The target is a protein-tyrosine-phosphatase from Actinomycetes.

Target sequence: MNTLGEADPGTTPFRVCFVCAGNICRSPMAESVFTDLVAAAGLERVVEVSSAGTGDWHVGEHADHRTVTALRAHGHDATAHRAKQFDPDRFDSYDLVVALDRSHERILRAWAGNDADRSKVHLLLSFDSTSGTRDVPDPYYSDAQMFETVLGMIDHACRSLFHQLEPALTQGATP

Starting nanobody, numbered sequentially along the chain: EVQLVESGGGVVQPGGSLRLSCVASRITSRLYYMAWYRQTPGNQRDWLATIFGDDIINYADSVKGRFTVSRDNAKNTVYLQMNSLRPEDTALYYCRDQIRGYWGQGTLVTVSS

Backbone model:
């Protein structure tokens, strides 16, 4: 424990939470993709990945079967996912809170109880310099092609975010 | 291991200025996600500012307009320029690596007439 009563450096993972509305379509995709990027780099011990929704109407449910199908087709497994609501009183559980669209961003920023917590909130597509849009569309009322399109957008942005974070995540991991 | 060392603290009169430095040792990559905090005895650390990525900088309302964060990646250093200092800015000032959770040991700023 350091002089400020916090855990020693290197024992606390970097904690990322992806947030959409229901936590059954878009944010489970982001969680699954980012988790697998972390795993492929050997960084499971230094990064903790989660997802949540701004709403509570799907809490406890599996990810949407179309999300699971799209992810599986691209080598990811979200079958263990259970939807949960983002807890505004637990912003201190995260270092980075990534909103899938501007409506999620606005809600999260309004929920943040202080400037420090508000500063953690970012748009997913803001990490993708090639994106022509700021919002990941909600595929819920659409077809399988939209789920594939949304997954592609999420994958590209998650890879960009991961590559931007990776040099700092690997610093000091060498023996 | 990463070590963060703050410096530049001291005693200054109200209305004065100080520049704090946070030098990171043993970092071979840029300082991607760094923050400044301060602490008074018996209180929790107060977040002051964050620098994220290339140019995303956020400030606490209490210091916005008076404090400026900057970064010199060639020197592995983050700065906190503090202007228009007030007695309530008296505190121990810390930098933090937000990705790895490392804290510096702090540098004391005292604002008094």
């Amino acid at each position: 424990m350091n002089t400020l009563g916090e855990a020693d450096p290197g024992t606390t993972p970097f904690r990322v939470c992806f947030v959409c509305a229901g936590n059954i379509c878009r944010s489970p995709m982001a969680e699954s993709v980012f988790t697998d990027l972390v795993a492929a780099a050997g960084l499971e011990r230094v990064v903790e990945v989660s997802s949540a929704g701004t709403g509570d109407w799907h809490v406890g449910e599996h990810a949407d079967h179309r999300t699971v199908t799209a992810l599986r087709a691209h080598g990811h497994d979200a079958t263990a996912h259970r939807a949960k609501q983002f807890d505004p009183d637990r912003f201190d559980s995260y270092d980075l809170v990534v909103a899938l669209d501007r409506s999620h961003e606005r809600i999260l920023r309004a929920w943040a109880g202080n400037d420090a917590d508000r500063s953690k909130v970012h748009l997913l597509l803001s990490f993708d310099s090639t994106s022509g849009t700021r919002d990941v569309p909600d595929p819920y009322y659409s077809d399988a092609q939209m789920f594939e399109t949304v997954l592609g957008m999420i994958d590209h942005a998650c890879r960009s975010l991961f590559h931007q974070l990776e040099p700092a995540l690997t610093q000091g991991a060498t023996p | 291991e990463v070590q963060l060392v703050e410096s530049g603290g001291g005693v200054v009169q109200p209305g004065g200025s100080l520049r704090l430095s946070c030098v990171a040792s043993r970092i071979t990559s840029r300082l991607y996600y760094m923050a400044w905090y301060r602490q008074t005895p018996g209180n929790q650390r107060d977040w002051l500012a964050t620098i994220f990525g290339d140019d995303i900088i956020n400030y606490a309302d209490s210091v916005k307009g008076r404090f400026t964060v900057s970064r010199d990646n060639a020197k592995n250093t983050v700065y906190l320029q503090m202007n228009s200092l007030r007695p309530e800015d008296t505190a121990l000032y810390y930098c933090r690596d937000q990705i790895r959770g490392y804290w510096g040991q702090g540098t004391l700023v005292t604002v008094s007439s």

All structures and effects here come from prediction, and none is measured in an assay.

The first variant changes tyrosine 32 to serine and tyrosine 33 to arginine in CDR1, and isoleucine 99 to tyrosine in CDR3. On the target, Tyr32 hydrogen-bonds to Gln164, Tyr33 meets Phe14 and the Asp95 backbone, and Ile99 rests against Phe14, Leu165, Ala168 and Leu169. The predicted effect is strongly negative. No reliable pose emerges, perhaps because so much nonpolar contact is disturbed at once.

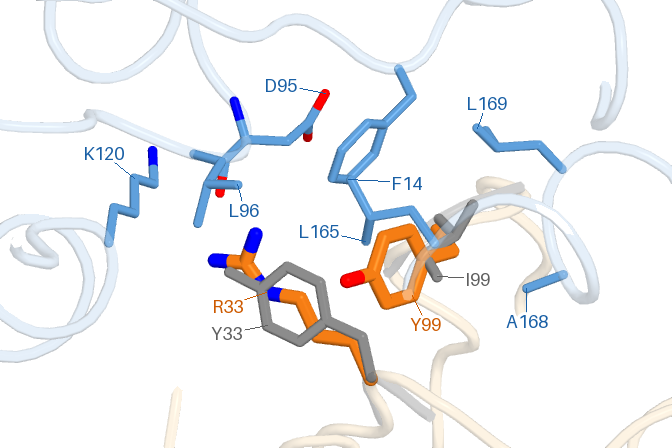
Isoleucine 99 to tyrosine and tyrosine 33 to arginine, overlaid on the starting pose near Phe14, Asp95 and Leu165, with old side chains gray, new ones orange and target residues blue. These views use one predicted model apiece and draw its polar contacts as dashes; the text goes by what most predictions agree on, which may be fewer bonds.

Next come serine 29 to tyrosine in CDR1 and asparagine 58 to aspartate in CDR2, at positions touching the target's Pro167 and Ser119, respectively. The pair is predicted to strengthen binding and becomes the current lead. Tyr29 reaches across the target's Pro167, Ala168 and Gln171, Asp58 stays against Ser119, and the binder's Arg100 gains hydrogen bonds to Gly10. The ring's broader surface may help, though neither mutation is tested alone.

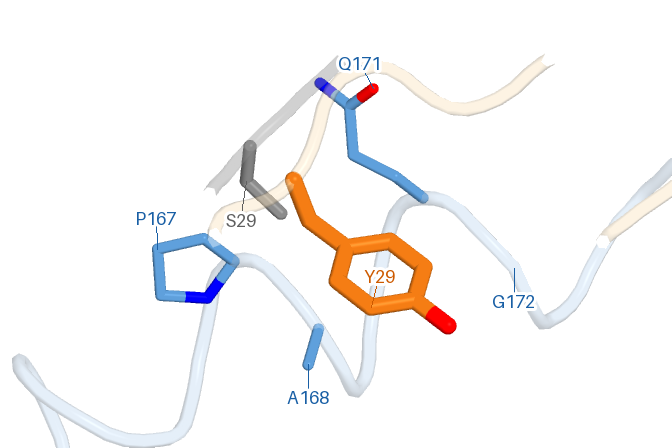
Serine 29 to tyrosine beside the target's Pro167, Ala168 and Gln171.

Tyrosine 32 to arginine, isoleucine 99 to valine and glycine 101 to leucine are tried together. Tyr32 lies on the target's Gln164 and Leu165, Ile99 covers the patch around Phe14, and Gly101 grazes Pro9. This is a much poorer predicted binder, with no dependable pose. A charge beside the target's Leu165 could be costly, as could bulk in place of a flexible glycine.

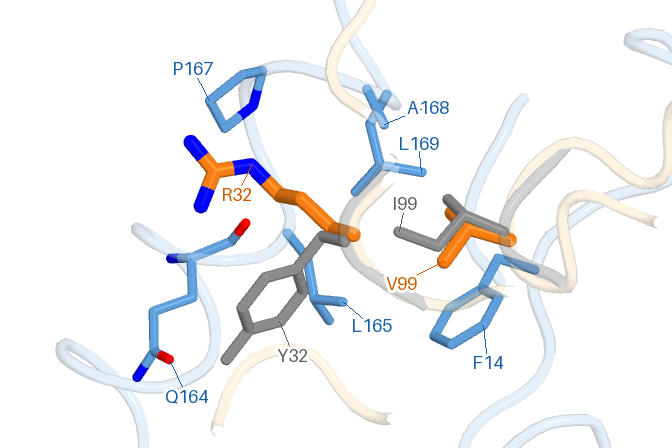
Isoleucine 99 to valine and tyrosine 32 to arginine, overlaid on the lead's pose near the target's Phe14, Gln164 and Leu165.

Another variant combines phenylalanine 52 to asparagine, tyrosine 59 to lysine and arginine 100 to glycine. In CDR2, Phe52 sits against the target's Leu96, His122, Phe127 and Leu165, and Tyr59 brushes Asp115. Arg100 bonds to the target backbone at Gly10 and Ala168. The mutations are predicted to diminish binding sharply, leaving the pose uncertain. A small amide probably suits the largely hydrophobic surroundings of position 52 poorly, and glycine removes the arginine's reach.

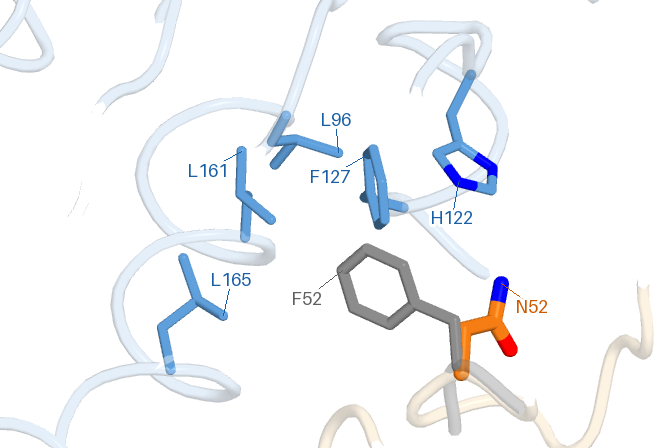
Phenylalanine 52 to asparagine, overlaid on the lead's pose among the target's Leu96, His122 and Phe127.

Now the mutations are tyrosine 32 to asparagine, phenylalanine 52 to isoleucine and tyrosine 102 to serine. These rings contact the target at Gln164 and Leu165, around His122 and Phe127, and at Pro9 and Gly10, respectively. The predicted effect is positive, making this the current lead. The pose shifts: Asn32 bonds to the target's Gln164 backbone, Ile52 retains His122 and Phe127, and Ser102 has no lasting contact. The binder's Arg30 replaces Tyr29 against Pro167 and Ala168, while Tyr33 gains the target's Leu96. Smaller side chains may let the loops settle differently while position 52 stays hydrophobic.

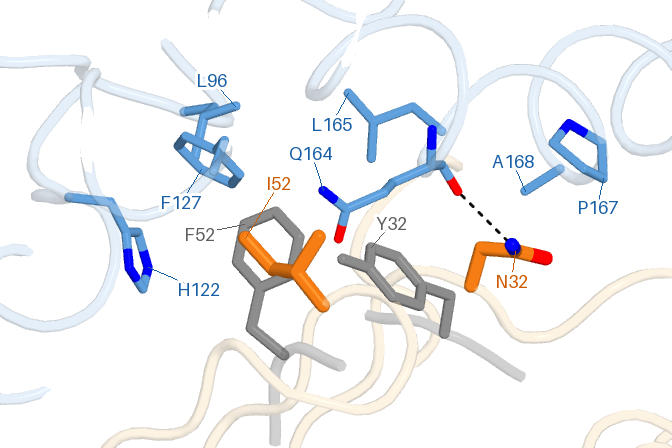
Phenylalanine 52 to isoleucine and tyrosine 32 to asparagine near the target's His122, Phe127 and Gln164.

The next set is tyrosine 33 to serine, aspartate 58 to glutamine and tyrosine 59 to proline. Tyr33 lies against the target's Phe14, Leu96 and Leu165, Asp58 now forms a salt bridge with its Arg109, and Tyr59 makes no persistent contact. Predicted binding weakens greatly, and the complex cannot be placed reliably. Losing the ring and the charge pair may both matter, and proline could distort the strand.

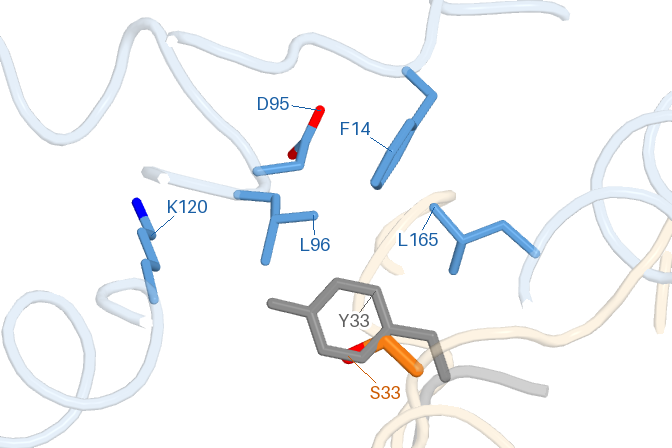
Tyrosine 33 to serine, overlaid on the lead's pose near the target's Phe14, Asp95 and Leu96.

Consider tyrosine 29 to leucine, isoleucine 56 to threonine and aspartate 58 to phenylalanine. Tyr29 only skims the target's Gln171 and Gly172, Ile56 in CDR2 leans on Phe127, and Asp58 pairs with Arg109. The result is a far poorer predicted binder. Leu29 meets the target's Gln171, Thr56 keeps Phe127 and bonds to Gln164, and Phe58 lies on His122 and Ser126. These gains apparently fail to offset losing the salt bridge and Ile52's contact with the target's His122.

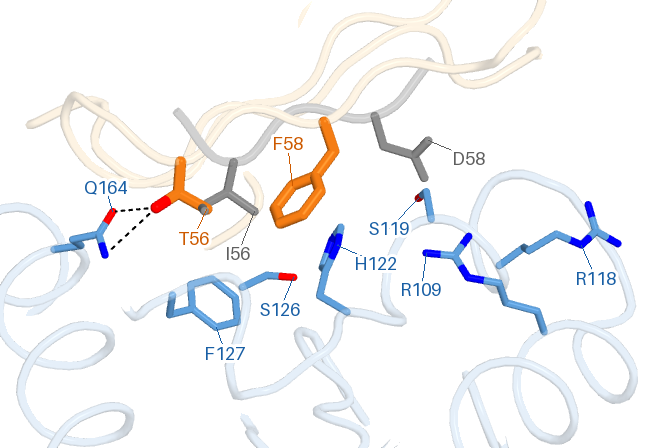
Isoleucine 56 to threonine and aspartate 58 to phenylalanine near the target's Arg109, His122 and Phe127.

Threonine 28 to tryptophan, asparagine 32 to proline and isoleucine 56 to tyrosine follow. Thr28 in CDR1 hardly reaches the target's Gln171, Asn32 bonds to the Gln164 backbone, and Ile56 touches Phe127. Here the predicted effect is strongly negative. Trp28 makes a backbone hydrogen bond to the target's Gln171 and Tyr56 bonds to His122, so contacts alone explain little. Proline may strain CDR1, and the binder's Asp46 now approaches the target's like-charged Asp115.

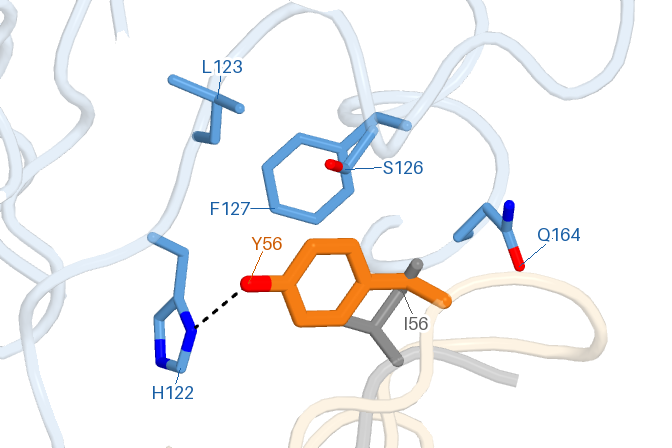
Isoleucine 56 to tyrosine beside the target's His122, Ser126 and Phe127.

A further variant carries threonine 28 to valine, threonine 50 to valine and isoleucine 99 to glutamate. The threonines lightly touch the target, at Gln171 and at Ser119 and His122, whereas Ile99 presses on Phe14 and Leu169. The combination is predicted to weaken binding severely and yields no trustworthy pose. Glutamate is the likeliest cause, since burying a carboxylate against nonpolar residues strips away its water without supplying a partner.

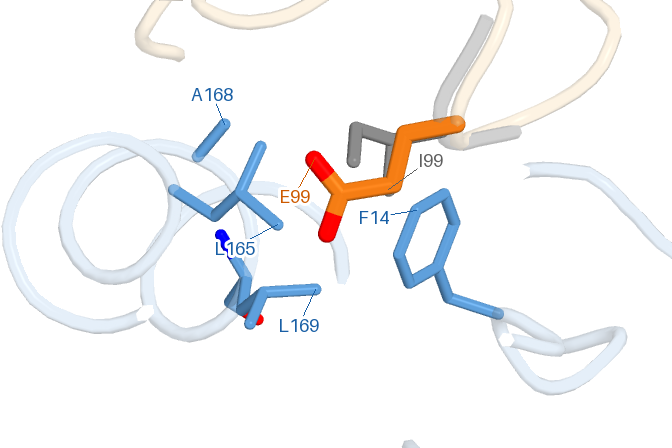
Isoleucine 99 to glutamate, overlaid on the lead's pose near the target's Phe14 and Leu169.

Tyrosine 33 to arginine is then paired with arginine 100 to lysine. Tyr33 bonds to the target's Asp95 backbone beside Phe14 and Leu96, and Arg100 bonds to the Gly172 backbone. Predicted binding diminishes steeply, with the pose unresolved. Arginine can donate hydrogen bonds, but it probably cannot match a ring against this hydrophobic surface.

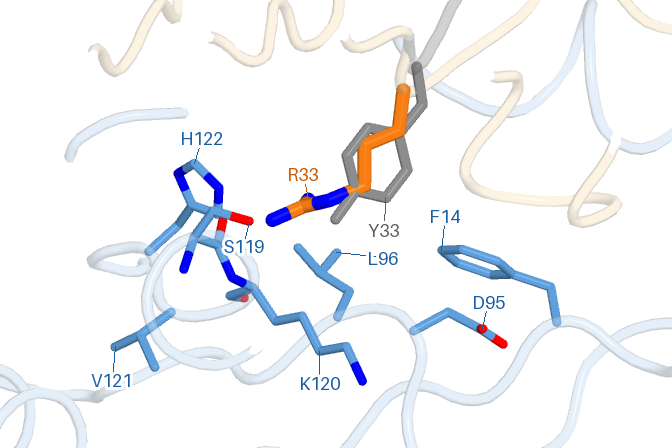
Tyrosine 33 to arginine, overlaid on the lead's pose near the target's Phe14, Asp95 and Leu96.

Take isoleucine 56 to valine, aspartate 58 to serine and arginine 100 to glycine, at positions contacting the target's Phe127, Arg109 and Gly172, respectively. This variant is a poorer predicted binder. Val56 keeps the target's Phe127, but Ser58 merely brushes His122 and Gly100 has no stable partner. The lost polar interactions plausibly account for the decline.

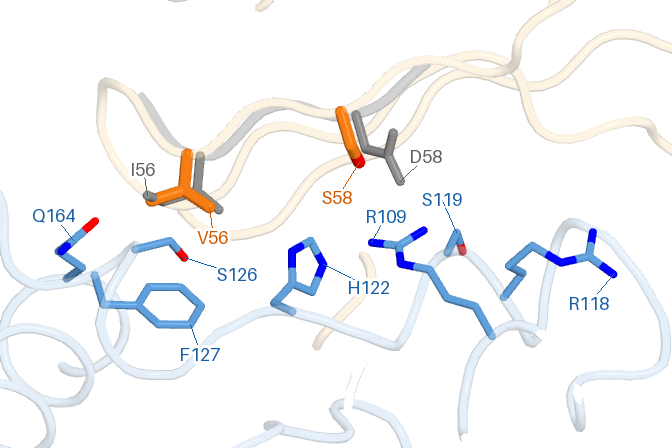
Isoleucine 56 to valine and aspartate 58 to serine near the target's Arg109, His122 and Phe127.

Asparagine 32 to tyrosine comes with tyrosine 33 to lysine and glycine 53 to leucine. Asn32 and, marginally, Gly53 contact the target's Gln164, while Tyr33 covers Phe14 and Leu96. The predicted effect is heavily negative, without a credible pose. Earlier leads accommodate Tyr32, so suspicion falls more on the charge at 33 or the bulk at 53.

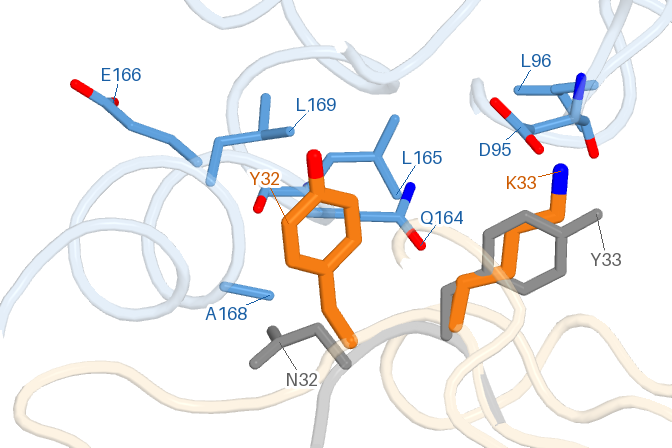
Tyrosine 33 to lysine and asparagine 32 to tyrosine, overlaid on the lead's pose near the target's Asp95, Leu96 and Gln164.

The following variant has asparagine 32 to phenylalanine and isoleucine 99 to valine. Asn32 touches the target's Gln164, Pro167 and Ala168, and Ile99 its Phe14 and Leu169. Predicted binding is essentially unchanged, so the current lead stays. In a shifted pose, Phe32 meets the target's Phe127, Leu161, Gln164 and Leu165, while Val99 still covers the Phe14 patch. Valine thus appears tolerable, suggesting that its earlier setback owes more to the accompanying mutations.

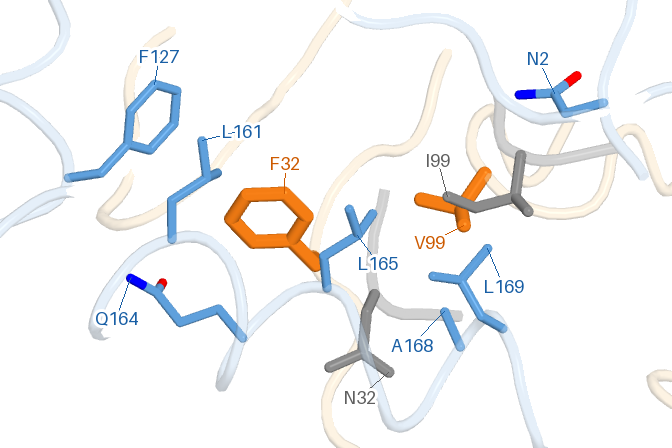
Isoleucine 99 to valine and asparagine 32 to phenylalanine near the target's Phe127, Leu165 and Leu169.

Next are asparagine 32 to glycine, aspartate 54 to glutamate and aspartate 55 to serine. Asn32 bonds to the target's Gln164 backbone, while neither CDR2 aspartate holds a contact. Together they are predicted to boost binding, and the variant becomes the current lead. Gly32 scarcely touches the target, but Glu54 and Ser55 both make backbone hydrogen bonds to its Gln164. Ser55 also bonds there through its side chain and meets Phe127, and Ile56 gains the target's His122. Removing a side chain and a charge may let CDR2 draw closer.

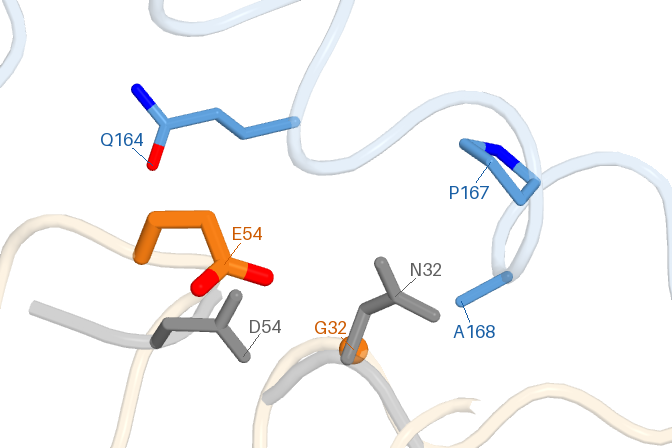
Asparagine 32 to glycine and aspartate 54 to glutamate near the target's Gln164, Pro167 and Ala168.

Tyrosine 29 to glutamine is combined with tyrosine 33 to lysine. Tyr29 grazes the target's Gln171, while Tyr33 engages Phe14, Leu96 and the Asp95 backbone. The pair is predicted to weaken binding drastically, and no convincing pose remains. Since Tyr29 contributes so little contact, losing Tyr33 is the likelier reason.

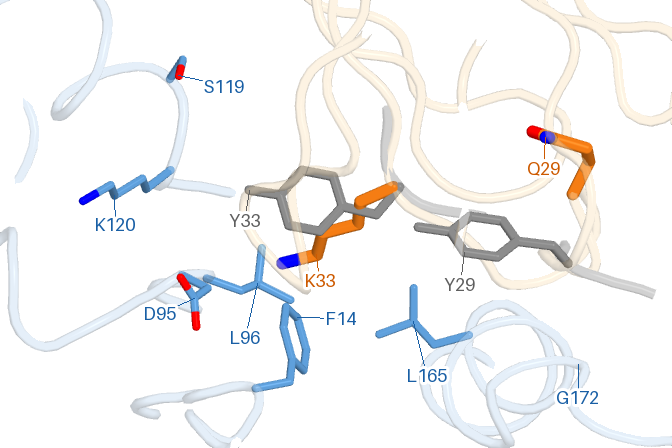
Tyrosine 33 to lysine and tyrosine 29 to glutamine, overlaid on the lead's pose near the target's Phe14, Asp95 and Gly172.

The best design carries Tyr29, Gly32, Ile52, Glu54, Ser55, Asp58 and Ser102. It is a far better predicted binder than the start, with a confidently modelled interface.

Final sequence: EVQLVESGGGVVQPGGSLRLSCVASRITYRLGYMAWYRQTPGNQRDWLATIIGESIIDYADSVKGRFTVSRDNAKNTVYLQMNSLRPEDTALYYCRDQIRGSWGQGTLVTVSS

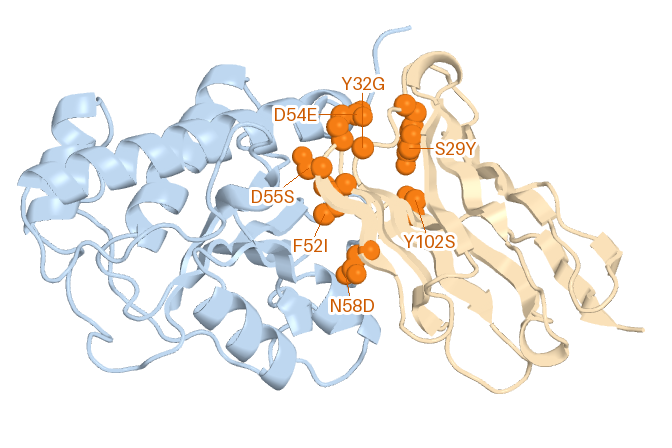
The final complex, with the target pale blue, the binder pale orange and side chains that differ from the start as orange spheres.

For this target, the predictions favor tyrosine at binder position 33, against Phe14, Leu96 and the Asp95 backbone, and a branched hydrophobic residue at 99, against Phe14, Ala168 and Leu169. They favor isoleucines at 52 and 56 over the target's His122 and Phe127, with Glu54 and Ser55 bonding to its Gln164. Position 32 accepts glycine, asparagine or an aromatic ring, depending on its neighbors. Around the edge, the binder's Arg30 lies on Pro167 and Ala168, Arg100 bonds to the Ala168 backbone, and framework Trp47 covers Asp115, Ala116 and Ser119.

Although the mutations always come in groups, the predictions argue against replacing Tyr33, putting charge or a large ring at 99, making 52 polar, or placing proline at 32. They also favor keeping Arg100 and Asp58, even though the aspartate's salt bridge is not among the final design's contacts.